Client: The target is a DUF5069 domain-containing protein from Nitrospiraceae, possibly just one domain of it: MKEDLDKVKQQARDLRDDKEAPRRPREKLAGYALAARALDKCRATLVGWQGEYLSNCPLDQRWLKFAEIDYQEFRAFVATGATDDEVANWIGQHARKRPQSEIDAWNKKEGAVQLS

My starting design is a 93-residue minibinder: SAAGLSRREREERVRELYRAFKRFLRAFRAGASREELRRELAKIVEIEPAFEKAAKILLELKSGKEKEDLFDDFIELYFIFSEEDVKRLKGEV

Folding the sequences together gives this model.
């Protein structure tokens, strides 16, 4: 896969100095909470706009481990300049196959909001 | 959720939680020990036990901005407030 950091930059949020924020933990991508946020931080990190945010942080890892997606493979695909729709499709192809009810339960309990 | 509380009750609880959260963040940014941070987070859980799991994640996050974002999200969801409401309530304490 060929990197295209200009395309990444066109889609990245500038997370420096409170300019913008990554999407909320509860926002879904490919049906998973945390995934849209992980994408925003990944794009920003690739172009040096991450500010105080950390890509591949423990919260990102909660989604990545559930989906059984390797961070470096995810990052390599994002680095191609893929759109949200293309990334969502990629996630659907590479994530562990699960019944929708299992994903829904994870989103409620573990993914977006960590209430006891 | 906090749906059984009036809006006024939810706002007062949120203000109390943000006072405790701001102490936690100040300690974090000042380089406080893990044990001191645990003690500050325990005060948050004492106010609202539903935040026990969130507190464990807050301890492990490495960025103050990540901690703020997570806490704001928990407040919005648990107490049924908009982003604008939470911003206002944070500013009051």
């Amino acid at each position: 896969m060929k990197e295209d950091l200009d395309k990444v930059k066109q889609q990245a949020r500038d997370l420096r100095d409170d300019k913008e924020a990554p999407r909320r933990p509860r926002e879904k991508l490919a049906g998973y909470a945390l995934a849209a946020r992980a994408l925003d931080k990944c794009r920003a990190t690739l172009v040096g706009w991450q500010g105080e945010y950390l890509s591949n942080c423990p919260l990102d890892q909660r989604w990545l481990k559930f989906a059984e997606i390797d961070y470096q493979e995810f990052r390599a695909f994002v680095a191609t300049g893929a759109t949200d729709d293309e990334v969502a499709n990629w996630i659907g192809q590479h994530a562990r196959k699960r019944p929708q009810s299992e994903i829904d339960a994870w989103n409620k309990k573990e993914g977006a909001v960590q209430l006891s | 959720s906090a749906a059984g509380l009036s809006r006024r009750e939810r706002e007062e609880r949120v203000r109390e939680l943000y006072r405790a959260f701001k102490r936690f963040l100040r300690a974090f940014r000042a380089g406080a020990s893990r044990e001191e941070l645990r003690r500050e987070l325990a005060k948050i859980v004492e106010i609202e036990p539903a935040f026990e799991k969130a507190a464990k994640i807050l301890l492990e996050l490495k960025s103050g901005k990540e901690k703020e974002d997570l806490f704001d999200d928990f407040i919005e969801l648990y107490f049924i407030f908009s982003e604008e409401d939470v911003k206002r309530l944070k500013g009051e304490v």

Where does it sit?

Consultant: Against the target's helical R37, K41 and R62, and loops including R24 to R26, E52 to L54 and V113 to S116. All structures and binding effects here are computed, not measured, and may be mistaken.

Client: The first step is D to L at binder position 73, in helix 4. The aspartate lies against target P25 and forms a salt bridge with R26.

Consultant: The modelled interface deteriorates sharply, with no reliable pose. Leucine cannot pair with arginine, which probably matters here.

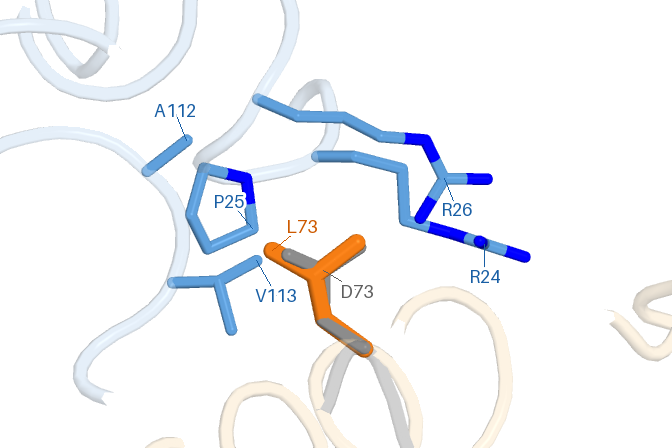
D to L at position 73, overlaid on the earlier pose near R24, P25 and R26, with the old side chain gray, the new orange and target residues blue. Here and below, any dashes link polar atoms that lie close in one sampled model; some don't hold up in repeat predictions, and the text doesn't count them.

Client: What about L to M at position 61, a loop residue grazing target C57 and L59?

Consultant: Predicted binding is weaker. Methionine makes no lasting contact, and binder F51 loses target L115. Why that follows is unclear.

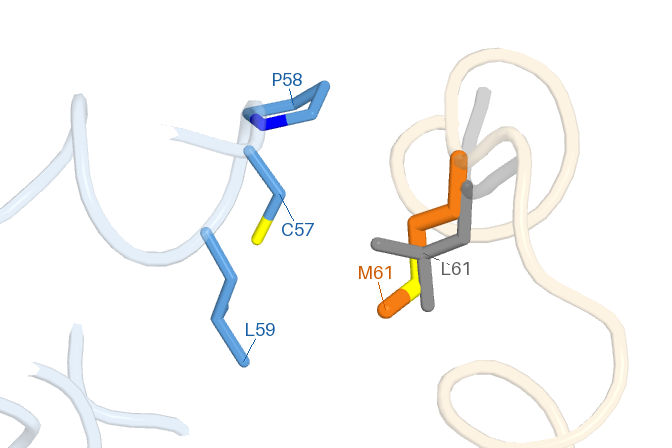
L to M at position 61, near target C57, P58 and L59.

Client: Now A to V at position 54, S to N at 63 and F to W at 74 together. A54 brushes target Q114, S63 hydrogen-bonds to target E52's backbone, and F74 rests on target V113.

Consultant: This comes out far behind in the prediction, without a dependable pose. This step alone cannot single out a cause.

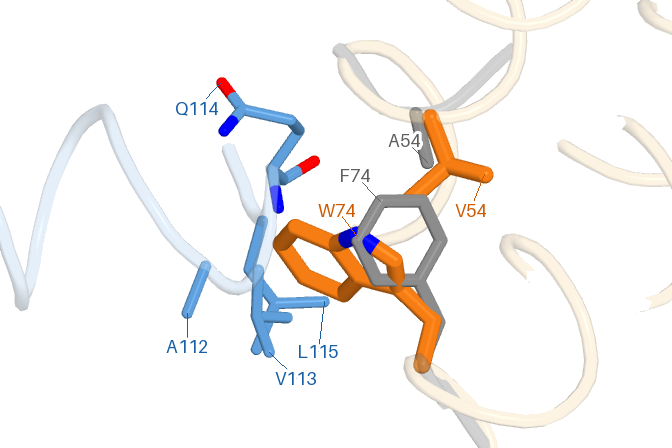
F to W at position 74 and A to V at 54, overlaid on the earlier pose near target A112 to L115.

Client: And D to W at position 69? This helix 4 aspartate pairs with target R37, and both touches and hydrogen-bonds to Y53.

Consultant: Predicted binding is much weaker, and no convincing pose emerges. Tryptophan removes the charge and may be too bulky.

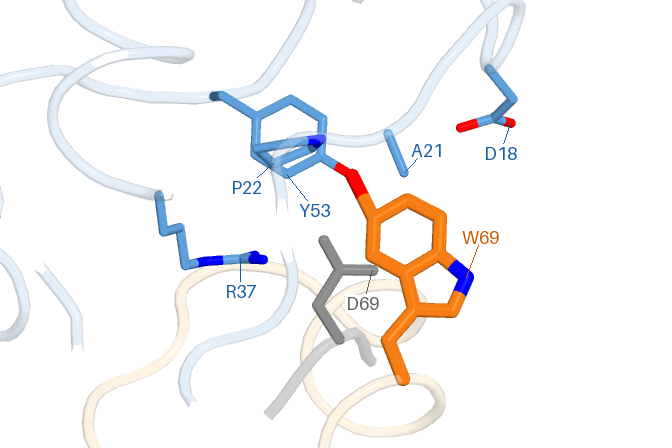
D to W at position 69, near target D18, R37 and Y53.

Client: E to R at position 66? The glutamate bridges target R37 and K41, touches Y53 and hydrogen-bonds to L54's backbone.

Consultant: The modelled interface deteriorates severely, leaving the placement uncertain. Losing the acid between positive side chains is the likely cause, perhaps with added repulsion.

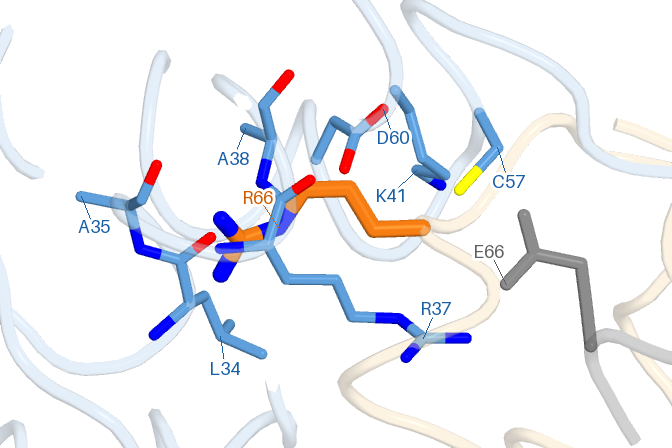
E to R at position 66, overlaid on the earlier pose near target R37 and K41.

Client: What about F to W at position 74 alone, where phenylalanine rests on target V113?

Consultant: It comes out ahead in the prediction and becomes the best design so far. Tryptophan reaches target V113 and L115, while binder L70 gains target L59. The larger ring plausibly covers more nonpolar surface. The earlier combined setback therefore probably involves the substitutions at 54 or 63.

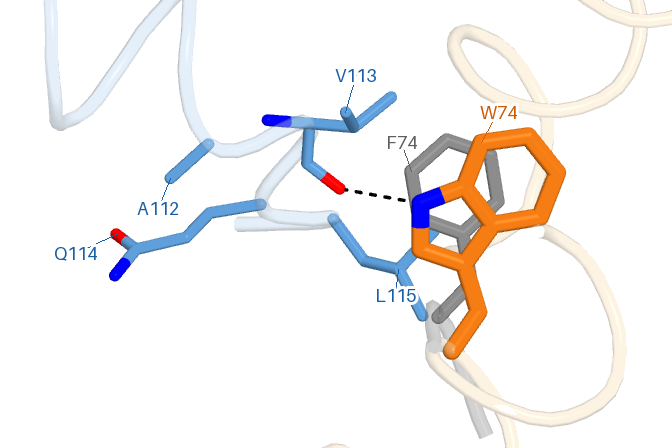
F to W at position 74, near target V113 and L115.

Client: With W74 kept, D to E at position 73? The aspartate pairs with target R26.

Consultant: The modelled interface improves, so E73 is carried forward. It bridges target R24 and R26, lies against P25 and R26, and hydrogen-bonds to R26's backbone. The extra methylene seems to bring the same charge within reach of more partners.

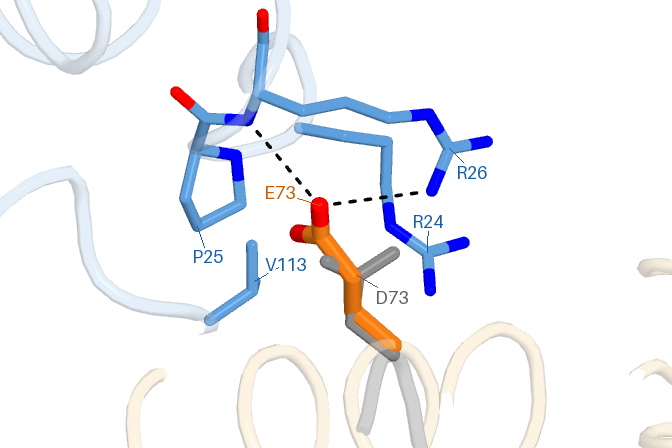
D to E at position 73, near target R24, P25 and R26.

Client: G to K at position 64, in helix 4? The glycine has no stable target contact.

Consultant: Predicted binding is far weaker, with no trustworthy pose. Contacts don't explain it, though glycine may allow a backbone turn or close approach that lysine cannot.

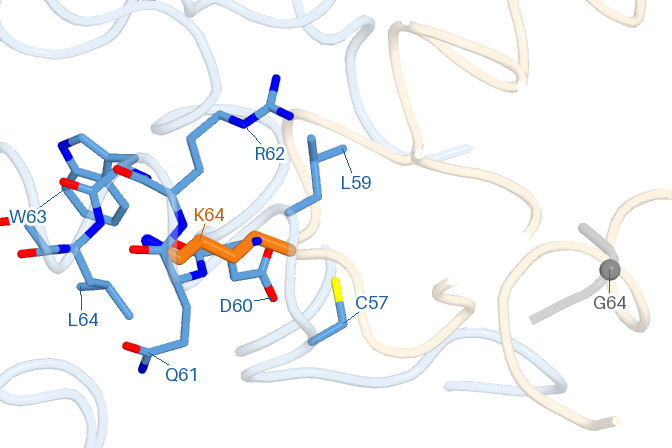
G to K at position 64, overlaid on the earlier pose near target C57 and L59 to K65.

Client: E to Q at position 66, where glutamate bridges target R37 and K41?

Consultant: It falls far behind in the prediction, with no settled pose. Glutamine has nearly the same shape but is neutral, so this and the arginine variant both suggest that negative charge is needed.

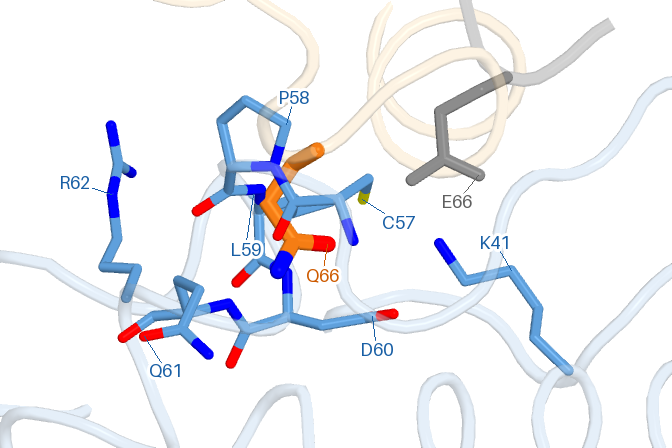
E to Q at position 66, overlaid on the earlier pose near target K41 and C57 to R62.

Client: Y to L at position 78? This helix 4 tyrosine leans on target L115.

Consultant: The modelled interface deteriorates. Leucine still touches L115, but perhaps covers it less well than a broad ring.

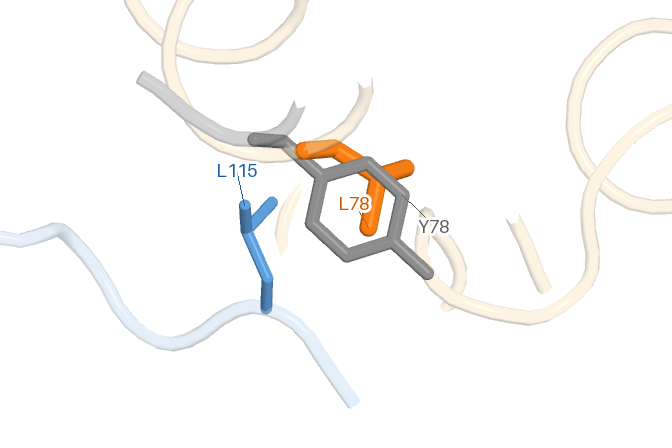
Y to L at position 78, beside target L115.

Client: V to A at position 14, in helix 1, with no lasting target contact?

Consultant: Predicted binding is essentially unchanged, and V14 stays. Alanine also sits clear of the target, which may explain it, although binder K53 now approaches the like-charged target R62.

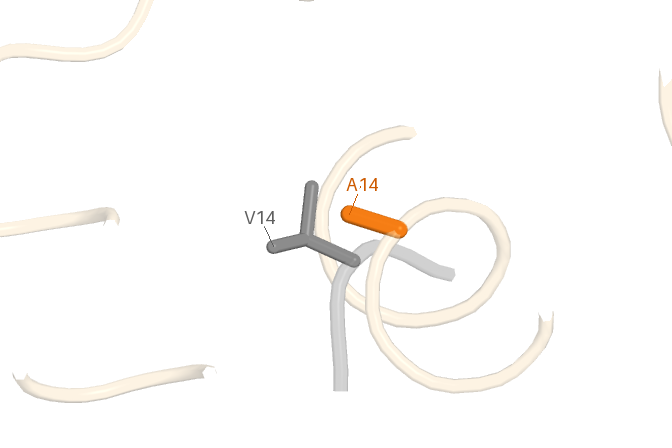
V to A at position 14, with no target residue close enough to draw.

Client: E to K at position 73? The glutamate holds target R24, P25 and R26.

Consultant: Predicted binding is much weaker, and no credible pose remains. Lysine removes the acid and presumably repels the arginines.

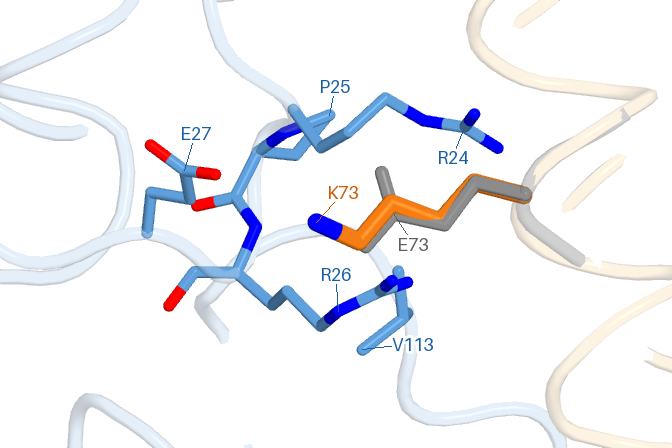
E to K at position 73, overlaid on the earlier pose near target R24 to E27.

Client: Now A to S at position 54, K to L at 67 and G to E at 91. A54, in helix 3, skims target L115; the others have no stable target contact.

Consultant: Together they come out ahead in the prediction, and all join the best design so far. S54 hydrogen-bonds to target Q114's backbone, partly through its own backbone, while L67 and E91 stay out of contact. Binder I57 gains target L59, and binder E60 and L61 gain target P58, though W74 loses L115. Serine's new bonding may help, but no substitution is isolated.

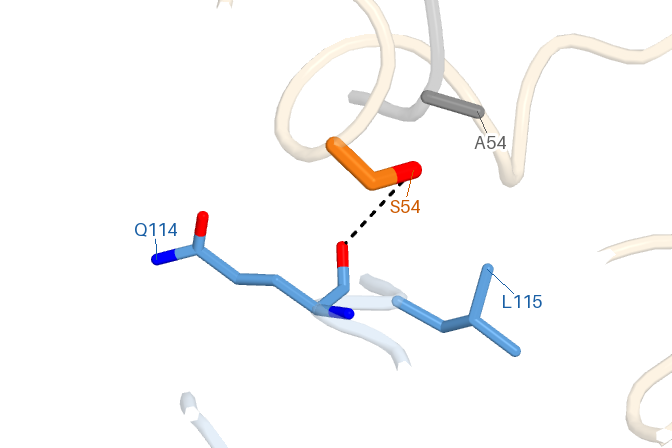
A to S at position 54, near target Q114 and L115.

Client: E to Y at position 73, where glutamate bridges target R24 and R26 and touches P25?

Consultant: The modelled interface deteriorates greatly. Tyrosine touches target P25, R26 and G111 and hydrogen-bonds to G111's backbone, but the salt bridges vanish. Binder S54 loses a hydrogen bond to Q114, L77 loses R26, and Y78 loses L115. As with leucine and lysine, the missing acid seems decisive.

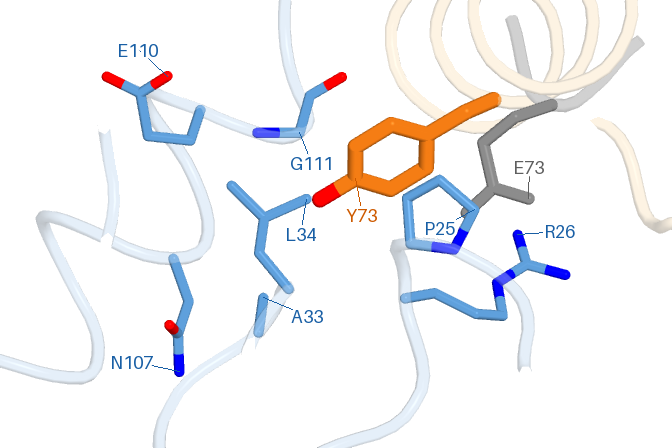
E to Y at position 73, near target P25, R26 and G111.

Client: E to L at position 76? This helix 4 glutamate also pairs with target R24 and R26.

Consultant: It comes out behind in the prediction. Leucine only grazes those arginines, and binder E73's added packing against R24 apparently cannot replace the salt bridges.

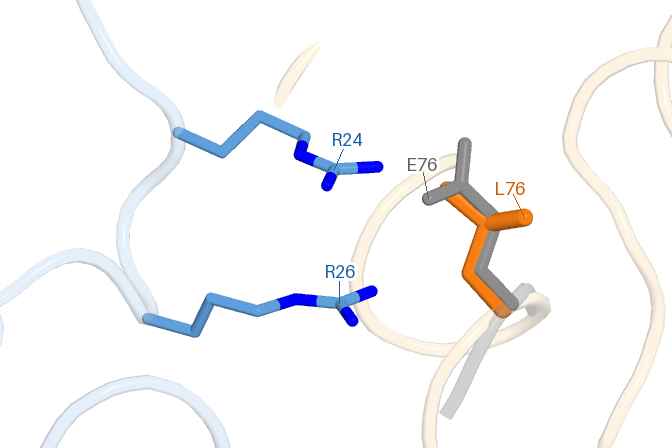
E to L at position 76, near target R24 and R26.

Client: D to M at position 69? Aspartate touches target R37 and Y53, with a salt bridge and a hydrogen bond respectively.

Consultant: Predicted binding is weaker. Methionine lies against target R24 and R37 but forms neither bond. Its flexibility may make it less disruptive than tryptophan, yet both lack the acid.

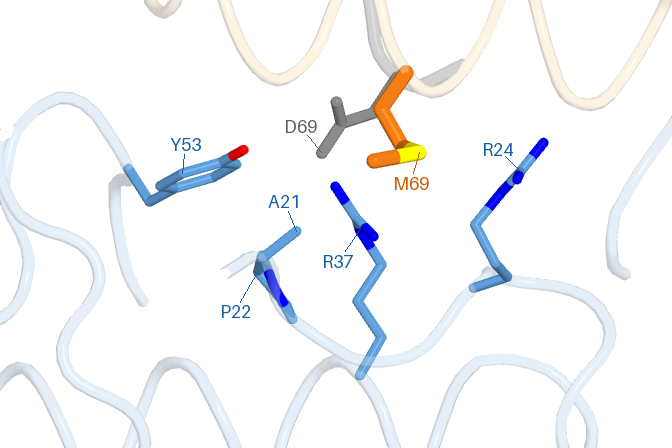
D to M at position 69, near target R24, R37 and Y53.

Client: D to E at position 72, a helix 4 residue just brushing target R24?

Consultant: The prediction is about level, so D72 stays. Glutamate also only brushes R24, so extra length seems to add nothing here.

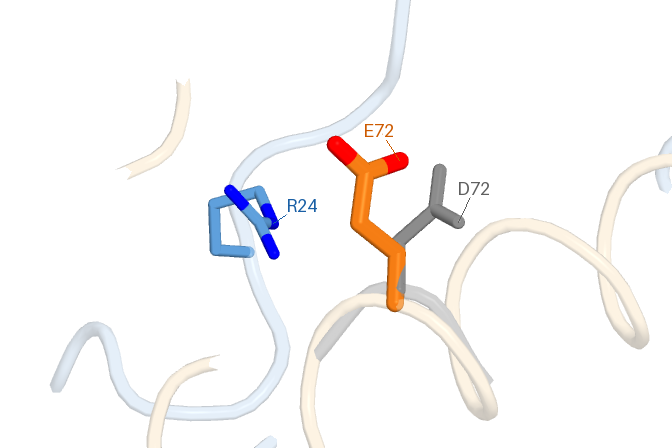
D to E at position 72, beside target R24.

Client: Which design is best overall?

Consultant: The one with S54, L67, E73, W74 and E91. It comes out far ahead of the start in the prediction, with a confidently modelled interface: SAAGLSRREREERVRELYRAFKRFLRAFRAGASREELRRELAKIVEIEPAFEKSAKILLELKSGKELEDLFDEWIELYFIFSEEDVKRLKEEV

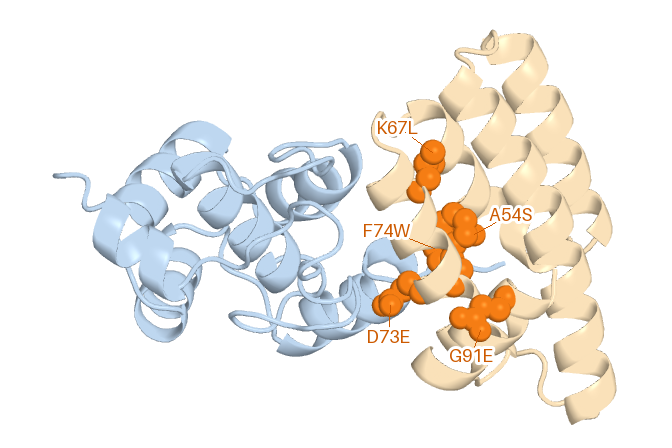
The final complex, with the target pale blue, the binder pale orange and side chains differing from the start as orange spheres.

Client: So what does this target want from a binder?

Consultant: The predictions favor acids along binder helix 4: E66 facing target R37 and K41, D69 facing R37 and Y53, and E73 and E76 facing R24 and R26. At 73, glutamate outdoes aspartate.

They also favor large aromatics against the target's C-terminal loop: Y78 on L115, and W74 on V113, finally with a hydrogen bond to A112's backbone too. Binder S54 against target Q114 is supported only as part of a combination. The binder's K65 and E83 pair with target D18 and R24, but are untested.

The predictions argue against neutralizing or reversing the helix 4 acids at 66, 69, 73 and 76, even in exchange for packing. They also disfavor leucine at 78, methionine at 61 and lysine at 64, where glycine appears to matter without touching the target.